# Nanobody mutations against a VapC family toxin

The target is a type II toxin-antitoxin system VapC family toxin from Methanobrevibacter sp., possibly a single domain of it.

Target sequence: MIFIDSSYYIARLIEDDKFHKRAIELEPQLNEKRYINSTVLNETLNAFGSNGGEEINDLFIYLNEMNEIVYLKEKDYAESVKLSGYYNSSINFSDCTILESMQKLGINKIVSFDSDFSKIKGLSVIK

Starting nanobody, numbered sequentially along the chain: QVQLVESGGGLVQPGRSLRLSCAASGYTLRRAEVAWYRQAPGKQRELVASIIGSVSTSYADSVKGRFTISRDNGKNTVYLQMNSLKPEDTAVYYCNVPSRGYWGQGTQVTVSS

Structure prediction before any mutation:
């Protein structure tokens, strides 16, 4: 099981992204079951979809096809707030929701180009 | 039962063009990701191109500007137009639906004098 950060999908989908070539090279290696949460879904949809509803709809379908999506509930936010406190707000809240989802699912591998995940003990970062 | 069938491979001289087709039965390609991979003898399989609905197309650096992926939803078929072919493009080319793990049997492309 692997968790996917929005930085991977943004890089994969946007040709001019700094990490586009790396994301293309990584794709054949990502053979495990993929998970994202509502945070990653929202960030990915927000970064892409300037052409009305059709591109966003196709992107949403694609993300559902490639991933199991964890939709955050009230208690996930409460746990993420606790996690933000544990890190003394050194990890932004969005990333705290990702860590909380990973912890709840027992996932310790994340695909991300965000350097902040490399700072977290016990987390394996695929980049 | 799902089948992906590639066609259009062959032997061509450098600088020539080929168009590969991937026709699907038992599965609708319209909104899916469809990818072309290739594998040369003694090398690992690599992603060549992909198309994701109306969202994006993506290409390996080695084929950018020469290859074009497209889809005909009426025929449930994805194409790879390969222009300015080089000997380095010699490989078996595979059609794939990554979300489902569906693979075609492949079509051989050989670029040689």
């Amino acid at each position: 099981m692997i968790f996917i950060d929005s930085s991977y999908y943004i890089a994969r989908l946007i040709e001019d992204d700094k990490f586009h070539k790396r994301a293309i090279e990584l794709e054949p290696q990502l053979n495990e079951k993929r998970y994202i949460n509502s945070t990653v879904l929202n960030e990915t949809l927000n970064a892409f979809g300037s052409n009305g509803g059709e591109e966003i709809n196709d992107l949403f379908i694609y993300l559902n096809e490639m991933n199991e999506i964890v939709y955050l509930k009230e208690k996930d936010y409460a746990e993420s707030v606790k996690l933000s406190g544990y890190y003394n707000s050194s990890i932004n809240f969005s990333d705290c929701t990702i860590l909380e989802s990973m912890q709840k699912l027992g996932i310790n591998k994340i695909v991300s180009f965000d350097s902040d995940f490399s700072k977290i003990k016990g987390l394996s970062v695929i980049k | 039962q799902v089948q992906l069938v590639e066609s259009g491979g062959g032997l061509v001289q450098p600088g020539r063009s080929l168009r590969l087709s991937c026709a699907a039965s038992g599965y609708t390609l319209r909104r899916a990701e469809v990818a072309w991979y290739r594998q040369a003898p003694g090398k690992q399989r690599e992603l060549v191109a992909s198309i994701i609905g109306s969202v994006s197309t993506s290409y390996a650096d080695s084929v950018k500007g020469r290859f074009t992926i497209s889809r005909d939803n009426g025929k449930n078929t994805v194409y790879l137009q390969m222009n300015s072919l080089k000997p380095e493009d010699t490989a078996v080319y595979y059609c794939n639906v990554p979300s489902r793990g569906y693979w075609g049997q492949g079509t051989q492309v050989t670029v040689s004098s």

All structures and binding outcomes here are computed predictions, not laboratory measurements.

## Design 1

Q: How does the starting nanobody respond to p.Glu33Val in CDR1 and p.Ser99Asn in CDR3?

A: The pair is computed to be unfavorable, so the starting design remains the incumbent. Binder Glu33 forms a salt bridge with target Arg12 and rests against target Tyr62, despite the nearby like charge of target Glu27. Binder Ser99 hydrogen-bonds to target Glu65. The mutant has no reliably predicted placement, perhaps partly because valine cannot pair with arginine.

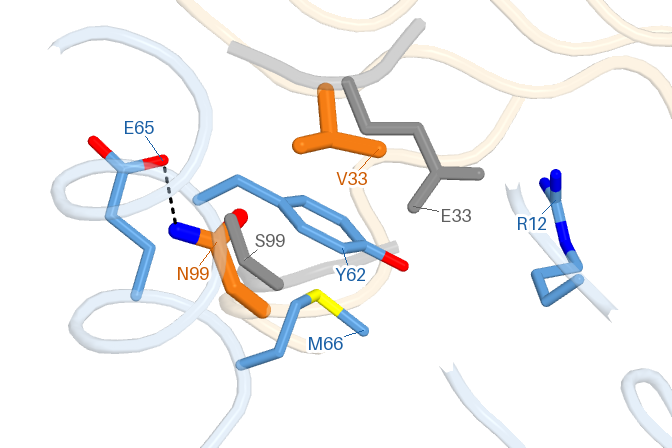
Mutations p.Glu33Val and p.Ser99Asn, with old side chains gray, new ones orange, and target Arg12, Tyr62, Glu65 and Met66 blue. Dashes in these pictures mark polar contacts in a single prediction; the text follows the consensus of the predictions, so the two can differ.

## Design 2

Q: What follows from p.Ser50Tyr and p.Ser54Lys, both in CDR2?

A: The computed effect is about neutral, and the incumbent stays. Binder Tyr50 hydrogen-bonds to target Arg12, as serine does, and also reaches its backbone and target Ile24. Binder Lys54 trades a side-chain hydrogen bond to target Asp58 for a salt bridge with target Glu54. Losses may offset the gains: binder Ser58 and Tyr37 release target Arg12 and Pro28, respectively.

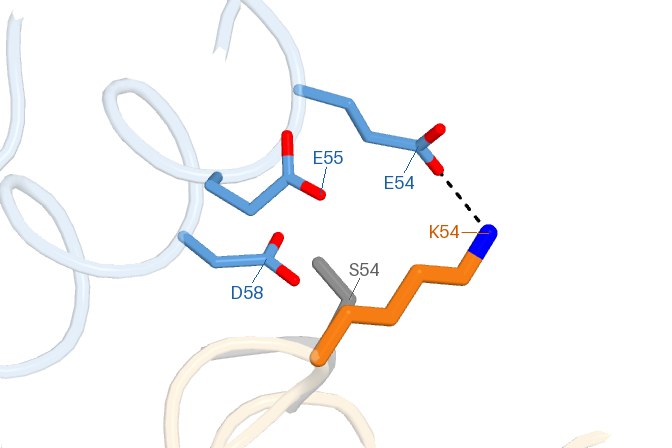
Mutation p.Ser54Lys beside target Glu54, Glu55 and Asp58.

## Design 3

Q: How do p.Glu33Tyr, p.Ser54Asn and p.Pro98Asn, one in each CDR, fare together?

A: They are computed to be favorable, and this design becomes the incumbent. Binder Tyr33 hydrogen-bonds to target Arg12 and Glu27 and lies against target Tyr62 and Met66. A neutral ring plausibly suits this patch by adding packing and removing charge repulsion, though its contribution is not isolated. Binder Asn54 keeps the backbone hydrogen bond to target Asp58, while binder Asn98 only grazes target Met66, where proline packs.

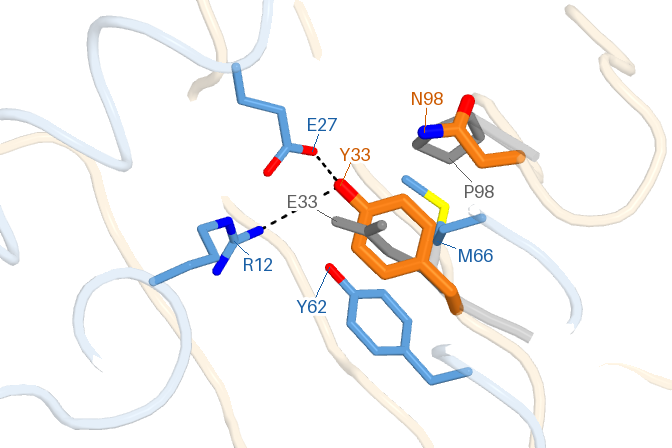
Mutations p.Glu33Tyr and p.Pro98Asn with target Arg12, Glu27, Tyr62 and Met66.

## Design 4

Q: What is the effect of p.Tyr33Lys, p.Asn54Pro and p.Ser99Arg?

A: This set is computed to be strongly unfavorable. No dependable complex emerges, so explanations are tentative. Lysine removes the ring lying against target Tyr62 and Met66, and proline could disturb the backbone hydrogen bond to target Asp58.

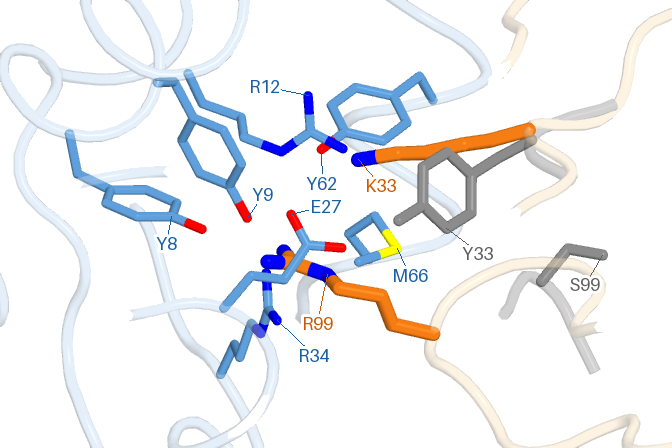
Mutations p.Tyr33Lys and p.Ser99Arg laid onto the incumbent's pose, near target Arg12, Glu27, Arg34 and Tyr62.

## Design 5

Q: What happens with p.Tyr33Ser in CDR1 and p.Ser58Val in CDR2?

A: The computed result is unfavorable, with the binder's placement uncertain. Serine is probably too short to replace tyrosine against target Tyr62 and Met66, and valine lacks the hydroxyl that binder Ser58 offers target Arg12.

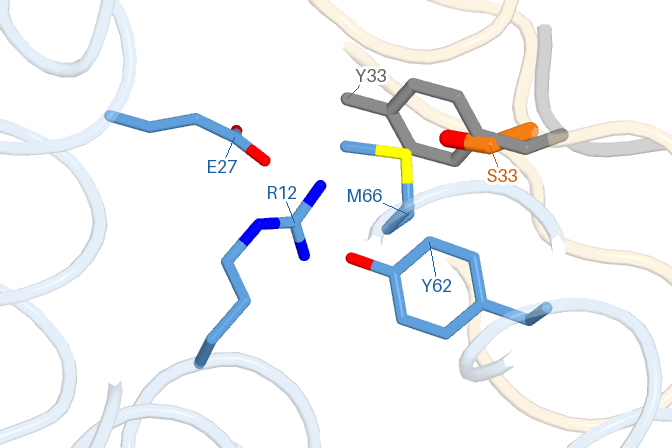
Mutation p.Tyr33Ser among target Arg12, Glu27, Tyr62 and Met66.

## Design 6

Q: How does p.Arg31Tyr in CDR1, joined by p.Ser58Glu, compare with the incumbent?

A: The combination is computed to be strongly unfavorable and yields no trustworthy pose. Binder Arg31 forms salt bridges with target Glu54 and Asp58, which neutral tyrosine cannot reproduce. Glutamate might complement target Arg12 in charge but could be too large for serine's place.

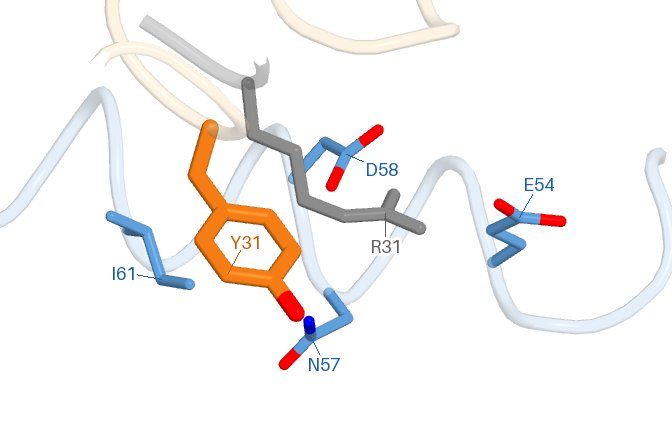
Mutation p.Arg31Tyr with target Glu54, Asn57, Asp58 and Ile61.

## Design 7

Q: What comes of p.Tyr33Thr with p.Asn98Glu?

A: Together they are computed to be unfavorable. Binder Thr33 still meets target Tyr62 but loses tyrosine's hydrogen bonds. Binder Glu98, replacing a loosely engaged asparagine, packs against target Met66 and forms a salt bridge with target Arg12, yet also approaches target Glu27. That repulsion and the missing ring may outweigh the new bridge.

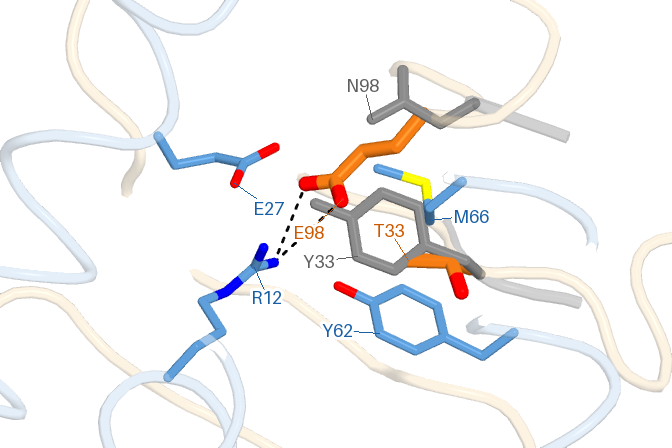
Mutations p.Asn98Glu and p.Tyr33Thr beside target Arg12, Glu27, Tyr62 and Met66.

## Design 8

Q: Within CDR3, what do p.Asn98Gln and p.Ser99Asp do?

A: A strongly unfavorable effect is computed, and the pose is unresolved. The incumbent's residues here scarcely engage the target, so lost contacts explain little. Repulsion between aspartate and target Glu65 is one possibility.

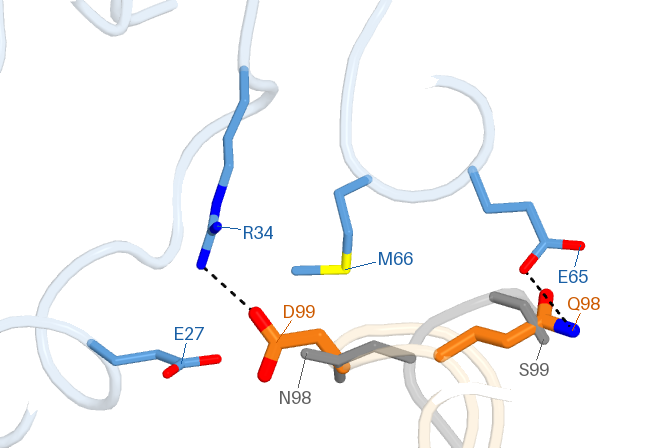
Mutations p.Asn98Gln and p.Ser99Asp near target Glu27, Arg34, Glu65 and Met66.

## Design 9

Q: How does the reversion p.Tyr33Glu fare alongside p.Ser99Gly?

A: The design is computed to be strongly unfavorable and cannot be placed reliably. Glutamate removes the aromatic packing and presumably restores repulsion with target Glu27. Binder Ser99 has no stable contact to lose, but this pair cannot separate the mutations' effects.

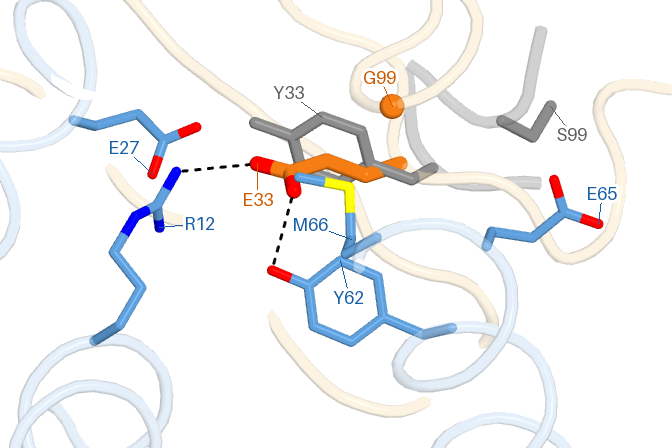
Mutations p.Tyr33Glu and p.Ser99Gly with target Arg12, Glu27, Tyr62 and Glu65.

## Design 10

Q: What results from p.Arg31Asn, p.Val55Gln and p.Ser99His, spread across the CDRs?

A: The trio is computed to be highly unfavorable, leaving no credible pose. Asparagine cannot keep arginine's salt bridges to target Glu54 and Asp58. Polar glutamine may also be poorly suited to target Phe48 and Leu59, where binder Val55 nestles.

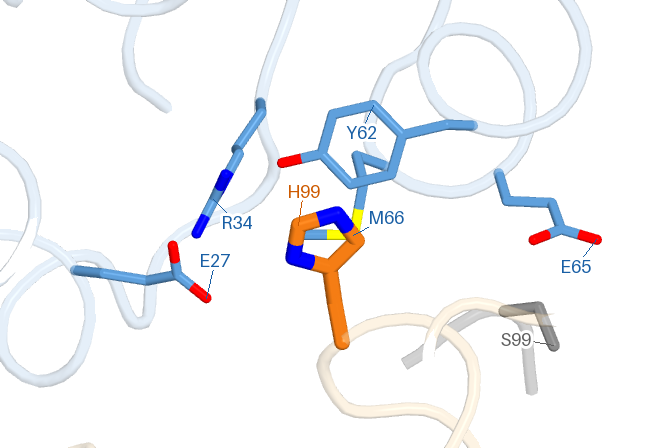
Mutation p.Ser99His superimposed on the incumbent's pose, near target Arg34, Glu65 and Met66.

## Design 11

Q: What if p.Tyr33Ile accompanies p.Ser58Ile?

A: The computed outcome is strongly unfavorable, with no settled binding geometry. Isoleucine side chains cannot hydrogen-bond, so target Arg12 and Glu27 probably lose polar partners.

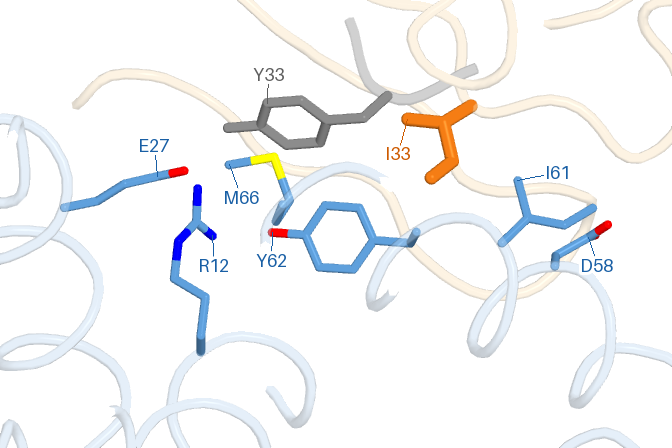
Mutation p.Tyr33Ile among target Arg12, Glu27, Tyr62 and Met66.

## Design 12

Q: How do p.Arg31Asp, p.Ile52Lys in CDR2 and p.Asn98Pro perform?

A: They are computed to be strongly unfavorable, and the complex is poorly defined. Aspartate would face the like charges of target Glu54 and Asp58, while lysine puts a charge where binder Ile52 rests on target Tyr62. Proline is compatible with the starting pose, making it a less obvious suspect.

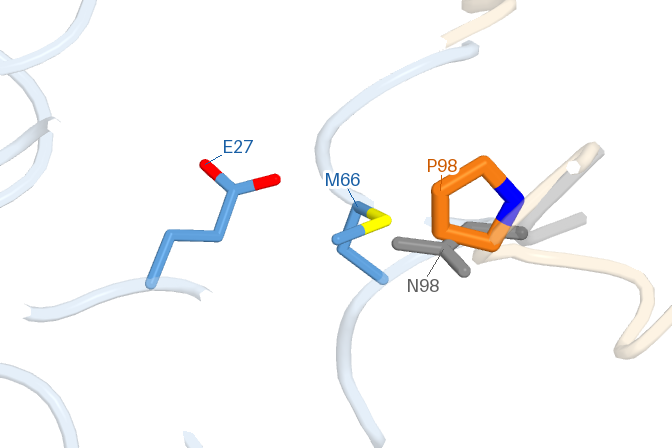
Mutation p.Asn98Pro laid onto the incumbent's pose, beside target Glu27 and Met66.

## Design 13

Q: What is predicted for p.Gly53Arg in CDR2 with p.Asn98Leu?

A: This pair is computed to be unfavorable and lacks a convincing placement. Binder Gly53 only brushes target Asp58, as binder Asn98 does target Glu65 and Met66. Those contacts do not explain the result, though replacing glycine could strain the loop.

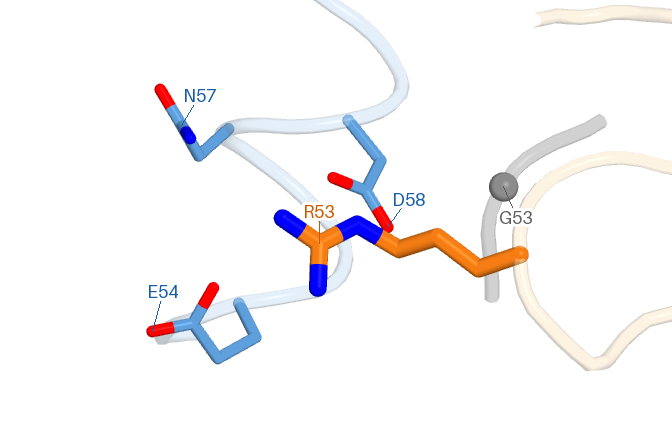
Mutation p.Gly53Arg overlaid on the incumbent's pose, with target Glu54, Asn57 and Asp58.

## Design 14

Q: What happens when p.Ser58Ala is combined with p.Ser99Gly?

A: The change is computed to be favorable, and both mutations enter the incumbent. Binder Ala58 gives up the hydrogen bond to target Arg12 and sits lightly against target Arg12, His20 and Ile24. Binder Gly99 just reaches target Met66. The contacts offer no clear explanation, but glycine's presence here suggests that p.Tyr33Glu is the main liability in design 9.

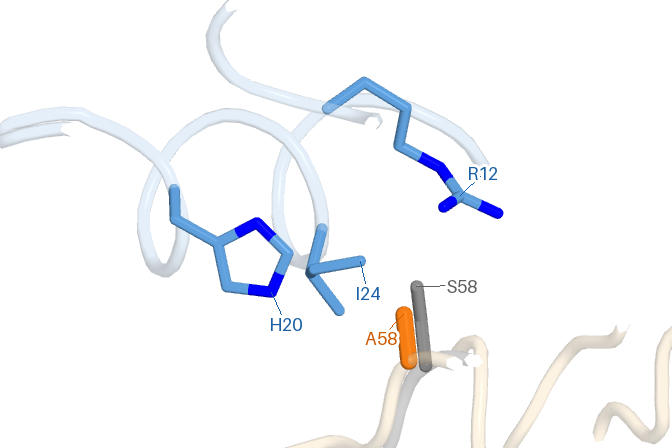
Mutation p.Ser58Ala beside target Arg12, His20 and Ile24.

## Design 15

Q: How do p.Ala32Ser in CDR1 and p.Val55Leu in CDR2 fare?

A: Computed to be favorable, they are both carried forward. Binder Ser32 hydrogen-bonds to target Glu65, whereas alanine has no stable contact. Binder Leu55 keeps valine's packing against target Glu55 and Leu59 and exchanges target Asp58 for Leu13, plausibly a better hydrophobic match. Binder Arg31 also gains packing against target Ile61, and binder Tyr33 a backbone hydrogen bond to target Glu65. Either mutation could be responsible.

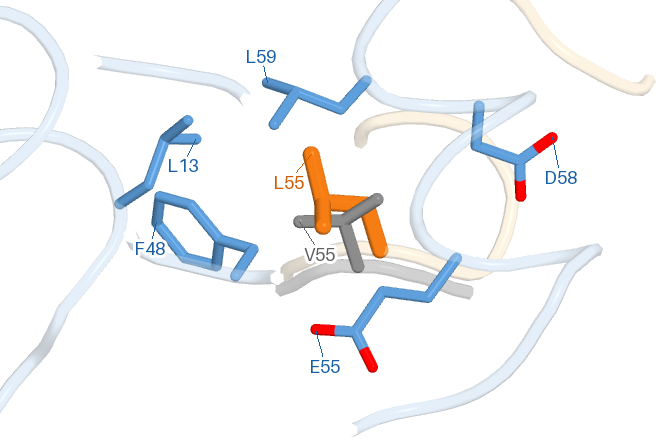
Mutation p.Val55Leu with target Leu13, Phe48, Glu55, Asp58 and Leu59.

## Design 16

Q: What follows from p.Arg30Ala in CDR1 and the reversion p.Gly99Ser?

A: An unfavorable effect is computed. Neither residue at binder position 30 steadily touches the target. Binder Ser99 settles against target Glu65 while binder Asn98 loses that contact, so serine may shift the loop, although an indirect cost of removing arginine remains possible.

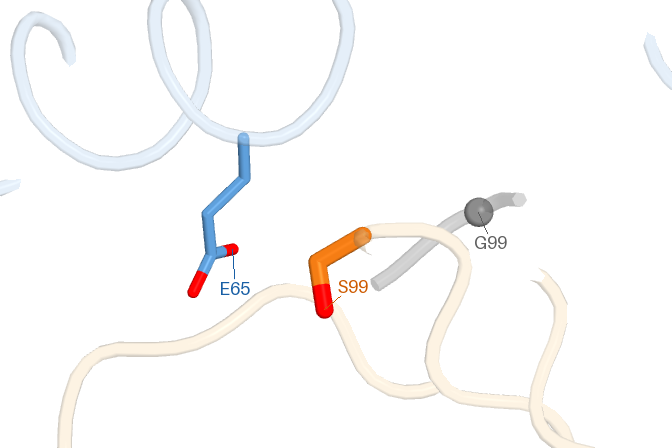
Mutation p.Gly99Ser near target Glu65, with the incumbent laid onto the new pose.

## Design 17

Q: What about p.Gly99Ser with its CDR3 neighbor p.Arg100Pro?

A: This pairing is computed to be unfavorable. Binder Ser99 hydrogen-bonds to target Arg34 and packs against target Met66. However, the hydrogen bond from binder Arg100 to the backbone of target Glu65 disappears, and proline merely skims target Asn31. That loss, or reduced loop flexibility, may outweigh the gains.

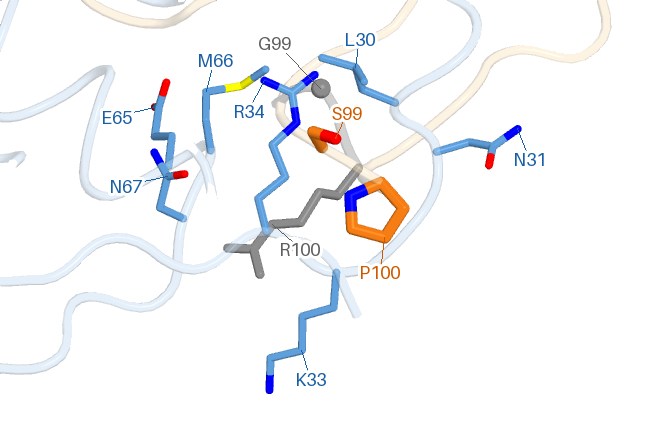
Mutations p.Arg100Pro and p.Gly99Ser with target Asn31, Arg34, Glu65 and Met66.

## Design 18

Q: What do p.Val34Thr in CDR1 and p.Thr57Ile in CDR2 do?

A: They are computed to be favorable and join the incumbent. Neither position steadily contacts the target before or after, so contacts cannot explain the gain. An indirect effect on loop shape is conceivable.

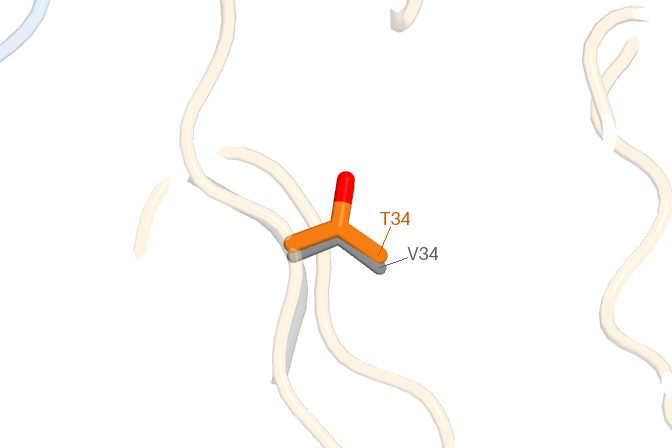
Mutation p.Val34Thr, with no target residue close enough to draw.

## Design 19

Q: How does CDR2 respond to p.Gly53Leu and p.Ala58Asp?

A: The result is computed to be strongly unfavorable, and the incumbent stands. No reliable pose is found. Leucine may distort the loop beside target Asp58, while aspartate may fit poorly next to target His20 and Ile24 despite the nearby charge of target Arg12.

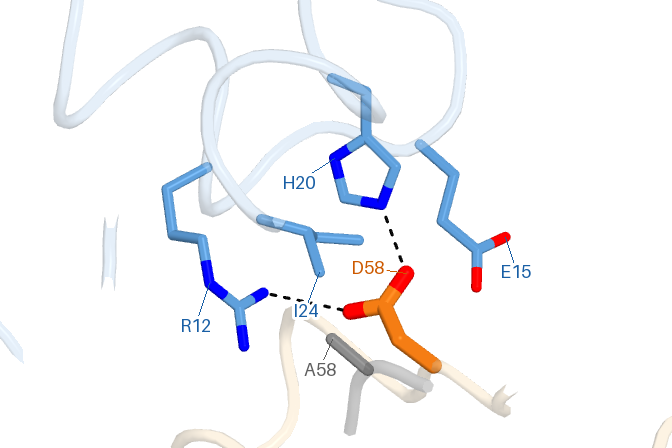
Mutation p.Ala58Asp among target Arg12, Glu15, His20 and Ile24.

## The resulting nanobody

Design 18 is the best overall, computed to be far more favorable than the start, with a confidently predicted interface. It carries p.Ala32Ser, p.Glu33Tyr, p.Val34Thr, p.Ser54Asn, p.Val55Leu, p.Thr57Ile, p.Ser58Ala, p.Pro98Asn and p.Ser99Gly.

Final sequence: QVQLVESGGGLVQPGRSLRLSCAASGYTLRRSYTAWYRQAPGKQRELVASIIGNLSIAYADSVKGRFTISRDNGKNTVYLQMNSLKPEDTAVYYCNVNGRGYWGQGTQVTVSS

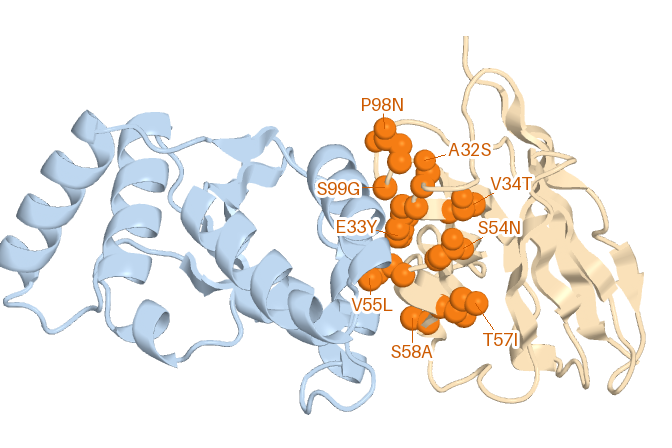
The final complex, with the target pale blue, the binder pale orange and side chains differing from the start as orange spheres.

## What this target wants

Because mutations always come in groups, individual preferences are inferred. The predictions favor tyrosine at binder position 33, packing against target Tyr62 and Met66 and hydrogen-bonding to target Glu27. They favor arginine at binder position 31, opposite target Asp58, and hydrophobic side chains in CDR2: Ile52 against target Tyr62 and Leu55 against target Leu13 and Leu59.

Binder Tyr27, Ser32 and Arg100 supply hydrogen bonds to target Glu65, while binder Ser50 and Asn54 engage target Arg12 and Asp58, respectively. In the framework, Tyr37 and Leu47 cover target Glu27 and Pro28, and binder Asp61 and Lys64 pair with target Lys21 and Glu15.

The predictions also favor keeping binder positions 53, 58 and 99 small. They disfavor designs that replace binder Tyr33 or Arg31, put polar side chains at positions 52 or 55, or introduce acidic ones at positions 58, 98 or 99.